The target was an RloB domain-containing protein from Nocardia camponoti, possibly a single domain of it. Its site consisted mostly of loops, one rich in proline, with a short stretch of helix alongside.

Target sequence: MRRNRELDRNSRRGRSESPRLLIFTEDKYAGRSYFLGLKNQLRARGIDLGAEHGEPLNLVRSAVAKRDLAKRDPHTRYDEVWCVIDVEAPVPHPSLEDALTLARQQRVSVAIANPCFELWLYQHFEQVNGYRTSKHMAKALEELGRCNGYCVGHKDIQYSDFAPLVPKAVEHATALHSCVEANRHTNPWTDIHLLVQRIRAEHGCG

Starting minibinder: PRGGRELLLQVTIGPYQYFLERYRPGPIIAVYVLQKGQPEQRHEYDLRDPDDAEEVEEIKRRMRIYQRREREAAQ

This is the structural model for those sequences.
Amino acid sequence: MRRNRELDRNSRRGRSESPRLLIFTEDKYAGRSYFLGLKNQLRARGIDLGAEHGEPLNLVRSAVAKRDLAKRDPHTRYDEVWCVIDVEAPVPHPSLEDALTLARQQRVSVAIANPCFELWLYQHFEQVNGYRTSKHMAKALEELGRCNGYCVGHKDIQYSDFAPLVPKAVEHATALHSCVEANRHTNPWTDIHLLVQRIRAEHGCG
Amino acid sequence: PRGGRELLLQVTIGPYQYFLERYRPGPIIAVYVLQKGQPEQRHEYDLRDPDDAEEVEEIKRRMRIYQRREREAAQ
Repeated sequence: MRRNRELDRNSRRGRSESPRLLIFTEDKYAGRSYFLGLKNQLRARGIDLGAEHGEPLNLVRSAVAKRDLAKRDPHTRYDEVWCVIDVEAPVPHPSLEDALTLARQQRVSVAIANPCFELWLYQHFEQVNGYRTSKHMAKALEELGRCNGYCVGHKDIQYSDFAPLVPKAVEHATALHSCVEANRHTNPWTDIHLLVQRIRAEHGCG
Repeated sequence: PRGGRELLLQVTIGPYQYFLERYRPGPIIAVYVLQKGQPEQRHEYDLRDPDDAEEVEEIKRRMRIYQRREREAAQ
């Protein structure tokens, strides 16, 4: 018969610490609000959000700097460092390739949204199957009317509007990977669901 | 489908080709995005709209950066 997973989980709770993750987002609004909301929902004390925001290369530089500063103390050292990065459309940000190269060299993990974070947000409600610009995704999310307070003029969200729909968003993001040639340069495409699933696997049942 | 089309800029980035075209004499400029085997995508901007005009200037700035990189890579 199947093992009792509830029993196995209980036997480990008092002996292991969740990994410490440092997460940087390009903007201080929707992206930050989403991961802060997820952290708070899971009561994930091992997750810190970066204070700096900005274009891809500067974001990765900030993440590297914070990691290096924190690793001088075993109690503040991070096990993983992540940057959540928009590709942008129609024309990607010119620092994108340099940012991805630096992240690879520095062992900083990257979660991509192509064209932008609003794709991931929209996928909580509906799938996107064709090329979209960043402007179109932001407008589509506003027009959907399911995100309290989100508009093109103020691009922030309440995580509670998304929390129960995360499994649907994971399904939609995963489906975009089924095309053999799909990758981070494909529009639309995202691997943010992998970061979200990583967080939930390590901090779940919070 | 009227008037003259003037190609201002083109670049290839990832799997896409980008064309920035001005429609004269009016205020319309468009970004076309092409991928092999897919329908052409067209995104319009109206230069009379200050937000569109600002976005078009940023698109031009980015496309020129990519063009410069293509020329340097070919040397």

All structures were computed, and every verdict on binding came from a prediction about the interface, with nothing measured. The binder had 75 residues, so those numbered higher belong to the target. Its helix lay along the target's Glu88–Pro94 loop, its sheet faced Pro90 and Tyr131–His136, and one edge reached His185–Asn187. Each variant was compared with the template, the best design up to that point.

The first variant combined Pro15→Leu, Asp52→Thr and Arg69→Asn. Pro15 had rested on His185, Asp52 had paired with Lys135, and Arg69 had hydrogen-bonded to the Pro94 backbone. The prediction flagged a large affinity loss, with no reliable docking. The shorter, neutral replacements at 52 and 69 may have cost both polar links.

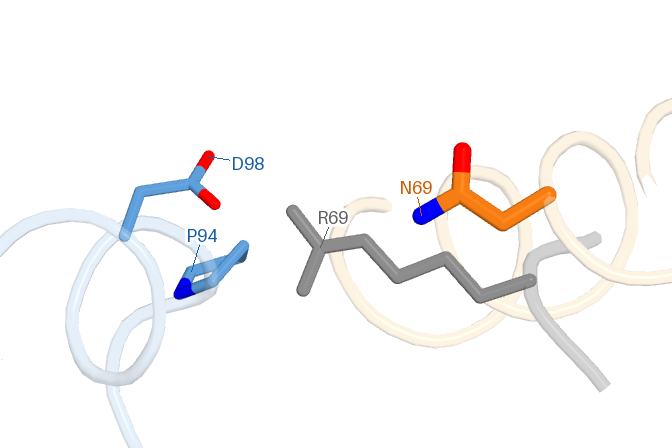
Arg69→Asn near Pro94 and Asp98, overlaid on the earlier pose, with the old side chain gray, the new orange and target residues blue. In every panel, a dashed line is a polar contact in that particular model; some don't hold up in repeat predictions, and the text doesn't count them.

Next came Pro15→Lys, Tyr18→Leu, Leu34→Asp and Gln41→Leu. Tyr18 had touched Pro90 and Val91, bonding to the Pro90 backbone; Gln41 had leaned on Tyr131, and Leu34 had no steady partner. Predicted engagement improved, making this the template. Lys15 hydrogen-bonded to Thr186, Leu18 only grazed the target, and Arg42 picked up Tyr131 as Leu41 let go. The new bond may have helped, though no mutation was isolated.

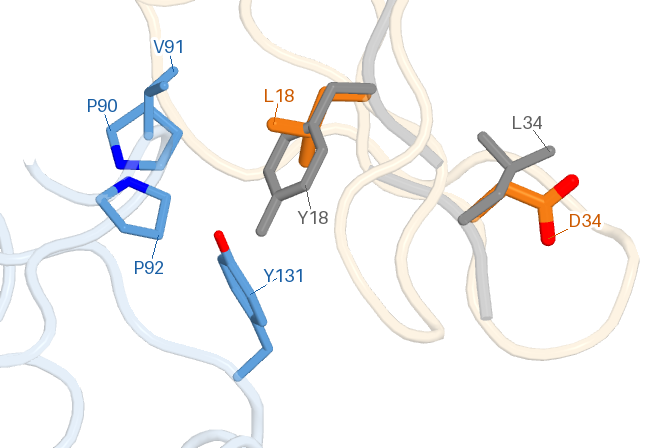
Tyr18→Leu and Leu34→Asp, shown with Pro90, Val91, Pro92 and Tyr131.

Lys15→Arg, Val33→Trp, Arg62→Ile and Tyr66→Asp followed. Val33 had sat against Tyr131. Arg62 and Tyr66 had lined Val91–Pro94 and bonded to its backbone, Arg62 also pairing with Glu88. Modelled affinity fell sharply, and no dependable pose emerged. Neither isoleucine nor aspartate could plausibly reproduce that grip.

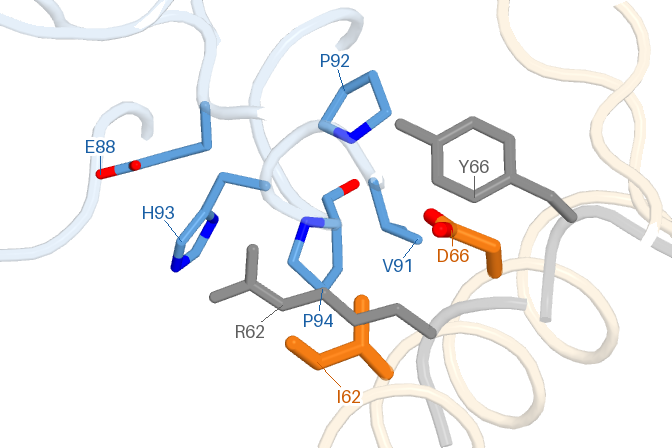
Arg62→Ile and Tyr66→Asp beside Glu88 and Val91–Pro94.

Ile13→Phe, Lys15→Ala, Leu18→Ala and Tyr66→Gln changed the residues meeting Pro92, Thr186, Pro90 and Val91–Pro94, respectively. This variant was predicted to bind far less tightly and could not be placed with confidence. Aromatic rings pack well on prolines, so losing Tyr66 was one likely cause.

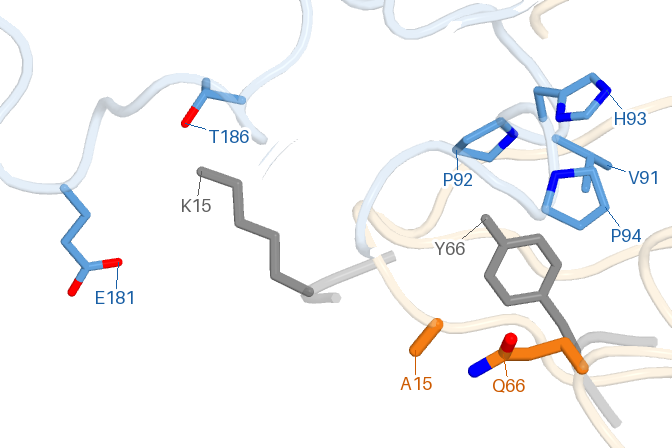
Tyr66→Gln and Lys15→Ala overlaid on the earlier pose, with Val91–Pro94, Glu181 and Thr186.

Gln17→Arg and His43→Tyr altered the sheet, where Gln17 had no lasting contact and His43 touched Lys135. One would expect tighter binding from the model, and both were carried forward. Arg17 stayed off the target, while Tyr43 reached Lys135, His136 and Lys139. The larger ring probably covered the target's helix better.

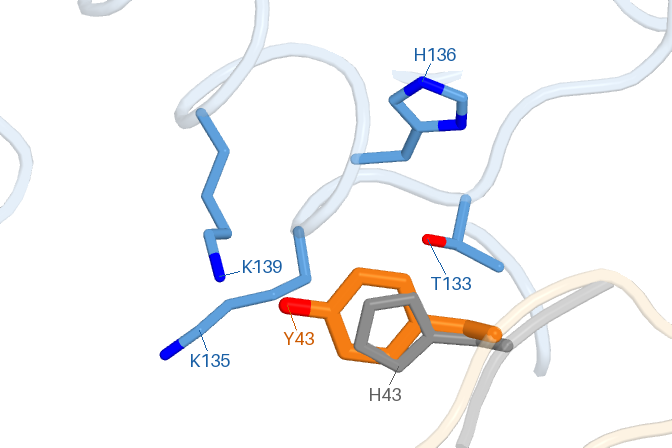
His43→Tyr with Thr133, Lys135, His136 and Lys139.

Another variant carried Ile13→Lys, Glu55→Arg, Ile59→Val and Arg62→Gln. The isoleucines had covered Pro92 and Pro90, while Glu55 and Arg62 had paired with Lys135 and Glu88. The set seemed to diminish predicted affinity greatly, leaving no credible complex. Both salt bridges were forfeited, and Arg55 may have repelled Lys135.

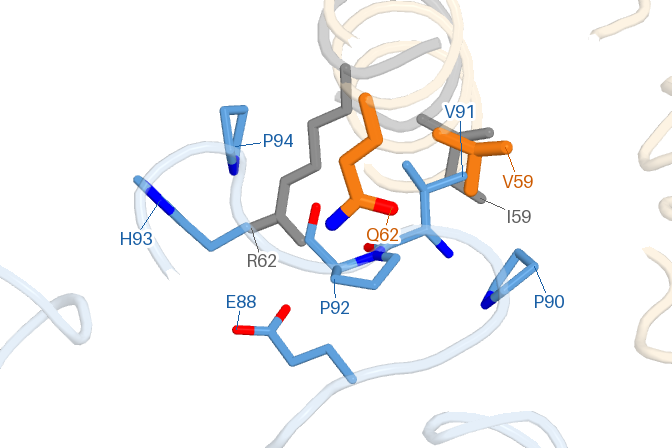
Arg62→Gln and Ile59→Val overlaid on the earlier pose, with Glu88 and Pro90–Pro94.

Arg5→Glu and Arg22→Leu replaced two strand residues without steady target contacts. The calculation signalled a large affinity loss. Neither new residue engaged the target, yet Tyr43 moved from Lys135 and Lys139 to Thr133, and Glu55 lost its salt bridge. An indirect effect through the binder's sheet or charge was possible.

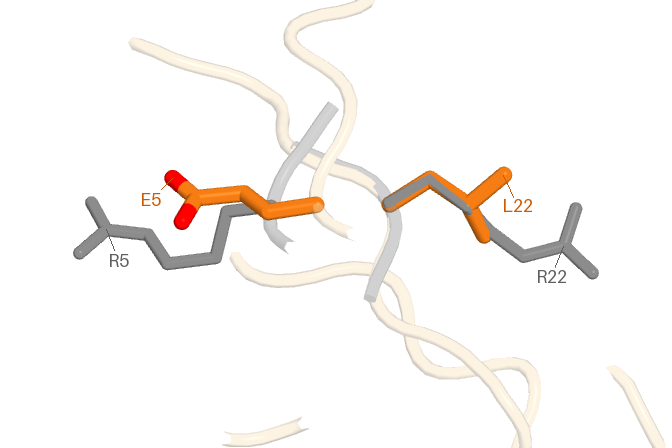
Arg5→Glu and Arg22→Leu, with the old binder overlaid on the new pose and no target residue nearby.

Arg22→Leu was then paired with Gly3→Pro, also away from the interface. The computed result was weaker engagement, which the unchanged contacts did not explain. Suspicion fell on the shared Arg22→Leu, though it was never tested alone.

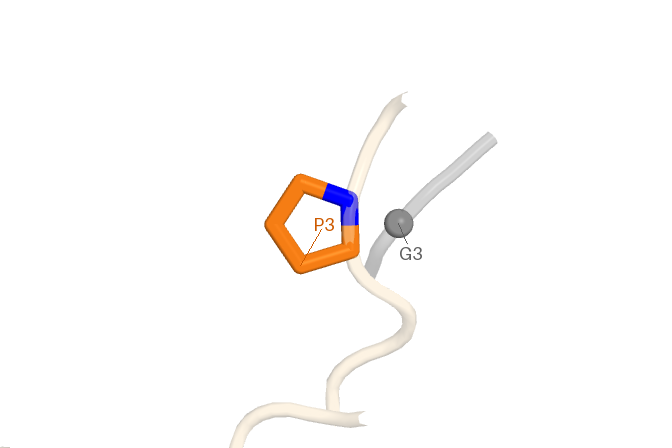
Gly3→Pro, with no target residue close enough to draw.

Tyr16→Trp, Val31→Leu, Arg62→Lys and Ile65→Leu each kept the side chain's general character. Tyr16 had touched Tyr131 and bonded to the Asn187 backbone, Val31 had met Pro90, and Ile65 had joined Arg62 on Pro94. Predicted affinity dropped steeply, and docking became uncertain. Shape probably mattered: lysine keeps arginine's charge but lacks its flat, multiply bonding tip.

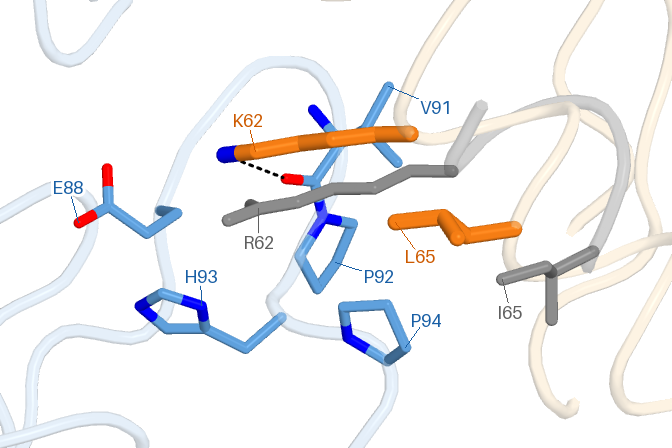
Arg62→Lys and Ile65→Leu near Glu88 and Val91–Pro94.

Ile13→Arg and Tyr45→His changed a Pro92 contact and a ring that brushed Pro90 and Lys135. The variant was modelled as a much weaker binder. Arg13 still lay on Pro92, and His45 skimmed only Lys135. Contacts explained little, although a charged side chain may have suited the proline poorly.

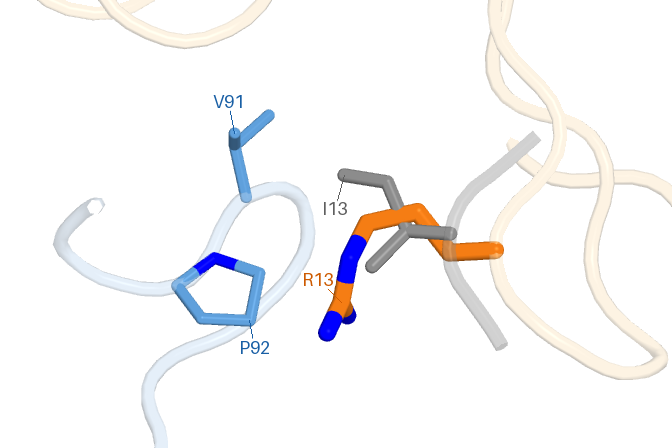
Ile13→Arg beside Val91 and Pro92.

Lys15→Gln, Arg42→Pro, Asp52→Glu and Ile65→Glu came together. Lys15 by then only grazed Glu181 and Thr186; the others met Tyr131, Lys135 and Pro94, respectively. Much weaker binding was expected. Glu52 and Glu65 kept their partners, but Pro42 left Tyr131, and Ile59 lost Pro90. Proline may have distorted the strand, and glutamate was perhaps too polar for Pro94.

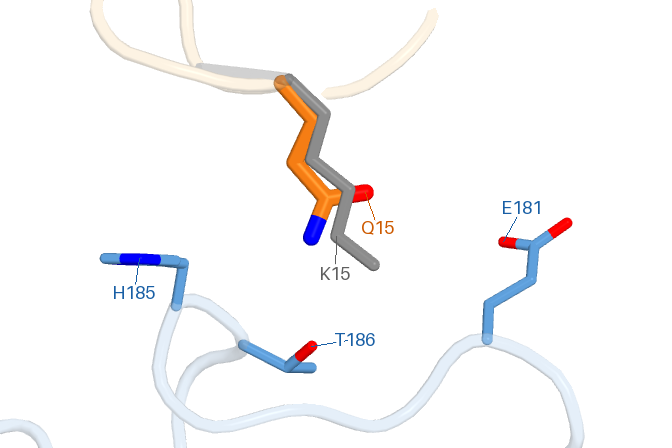
Lys15→Gln with Glu181, His185 and Thr186.

Gln35→Leu, at a loop position with no stable contact, accompanied Arg62→Ile at the Glu88–Pro94 loop. The pair appeared to reduce computed affinity severely, and no trustworthy pose remained. This was the strongest hint that Arg62 anchored the interface, since isoleucine's side chain offers neither charge nor hydrogen bonds.

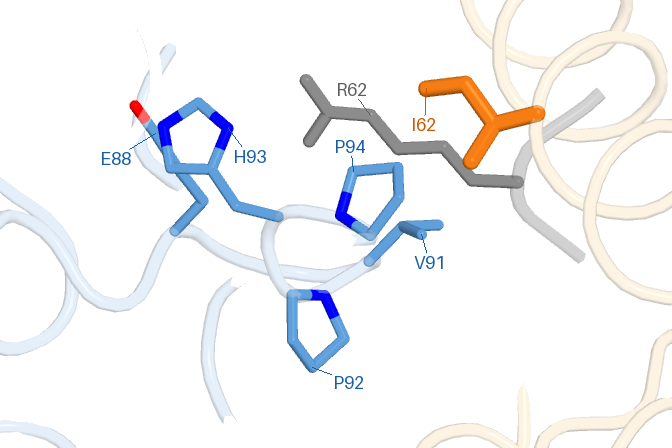
Arg62→Ile facing Glu88 and Val91–Pro94.

Tyr16→Phe and Ile59→Leu modified the residues bridging Tyr131 and Asn187 and covering Pro90. The model flagged an affinity loss. Phe16 kept Tyr131 but lost Asn187; Leu59 added Val91, while Tyr66 no longer packed against Pro92. The missing hydroxyl, and its bond to the Asn187 backbone, offered a likely explanation.

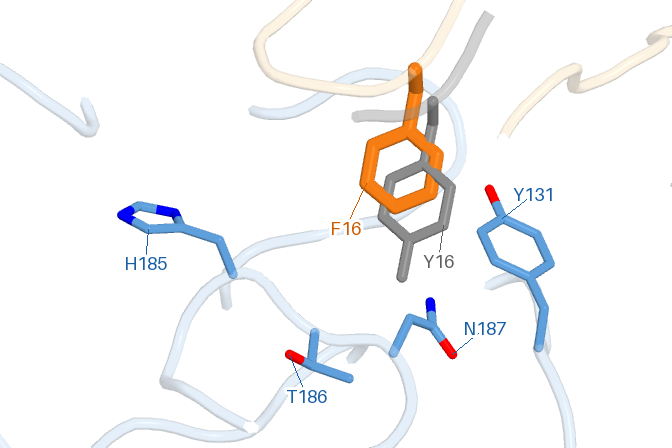
Tyr16→Phe with Tyr131 and His185–Asn187.

Then came Asp34→Ala, Leu41→Gln and Tyr43→Phe. Only Tyr43 had held steady contacts, with Lys135, His136 and Lys139. Engagement was predicted to improve, and this became the template. The restored Gln41 bonded to the Tyr131 backbone, and Phe43 settled against Tyr131, Arg132, Thr133 and His136. Together these apparently outweighed the loss of Arg42's packing and Glu55's salt bridge.

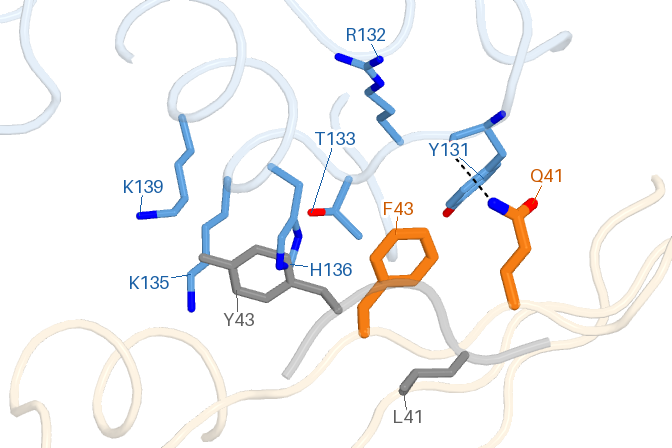
Tyr43→Phe and Leu41→Gln with Tyr131–Thr133, Lys135, His136 and Lys139.

Arg24→Gln, Tyr66→His and Arg69→Lys involved one residue off the interface and two that gripped the backbone along Pro92–Pro94. Modelled affinity fell. Lys69 kept the Pro94 bond and paired with Asp98, but His66 lost Val91 and the His93 bond, and Arg62 parted from Glu88. The smaller ring probably held the loop less completely.

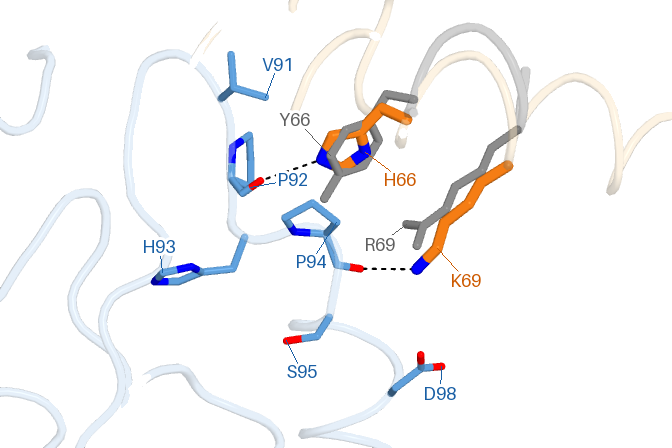
Tyr66→His and Arg69→Lys along Val91–Ser95 and Asp98.

Ile59→Lys, Arg62→Glu and Ile65→Gln changed the helix face that had covered Pro90–Pro94. The variant was predicted to bind far more weakly, without a well-defined docking. Glu62 presumably repelled Glu88, while polar residues replaced the hydrophobic cover on both prolines.

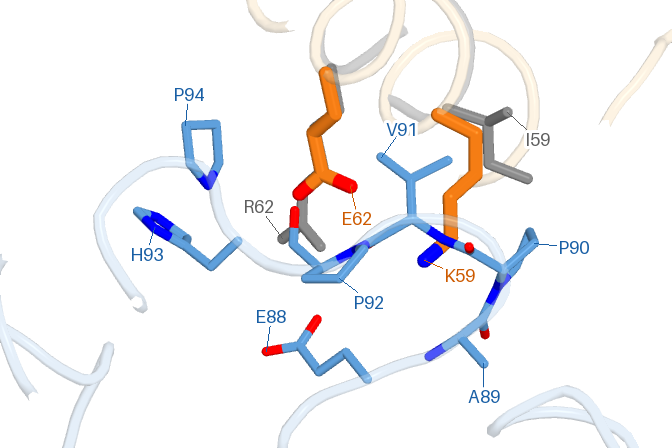
Arg62→Glu and Ile59→Lys overlaid on the earlier pose, with Glu88–Pro94.

Phe43→Arg and Ile59→Met replaced the ring between Tyr131 and His136 and the contact with Pro90. One would expect a much weaker binder from the prediction. Met59 kept Pro90 and added Val91, but Arg43 touched only Thr133, and Gln41 lost its backbone bond. Arginine seemed a poor substitute for the ring, particularly near the positive Arg132 and Lys135.

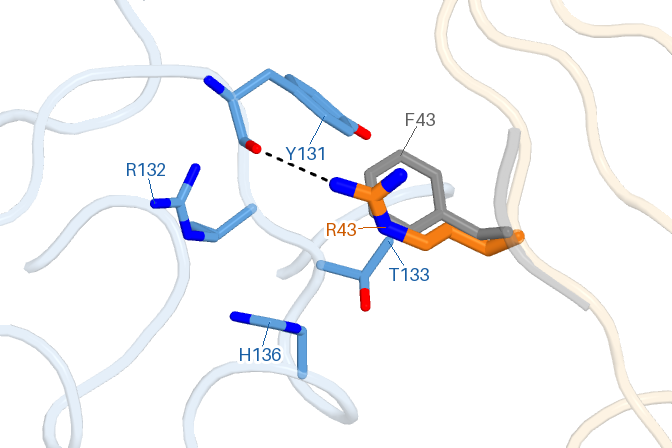
Phe43→Arg with Tyr131, Arg132, Thr133 and His136.

The best design was thus the Asp34→Ala, Leu41→Gln, Tyr43→Phe variant, predicted to bind far better than the start, with a confidently modelled interface. Its net mutations were Pro15→Lys, Gln17→Arg, Tyr18→Leu, Leu34→Ala and His43→Phe.

Best design: PRGGRELLLQVTIGKYRLFLERYRPGPIIAVYVAQKGQPEQRFEYDLRDPDDAEEVEEIKRRMRIYQRREREAAQ

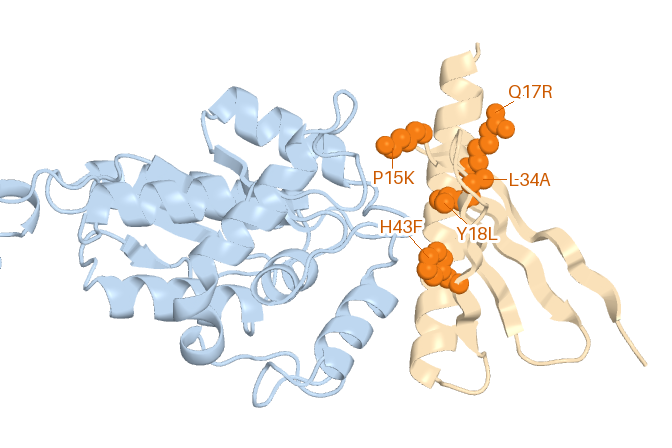
The whole complex, with the target pale blue, the binder pale orange and side chains differing from the start as orange spheres.

Although no mutation was tested alone, the predictions favored a binder that held the target's Glu88–Pro94 loop by both its rings and its backbone. Arg62 supplied a salt bridge and a backbone bond, Tyr66 and Arg69 added further bonds, and hydrophobic residues at 13, 18, 31, 59 and 65 covered the prolines. Around the target's Tyr131–His136, they favored an aromatic residue at 43, best seen as phenylalanine alongside Gln41, with Val33 on Tyr131 and an acid at 52 facing Lys135. Tyr16 and Lys15 held the edge at Asn187 and Thr186. They disfavored replacing Arg62 or Tyr66, removing the Tyr16 hydroxyl, putting charge at 13, 43, 59 or 65, introducing proline into strands, and assuming that a residue off the interface, such as Arg22, was free to change.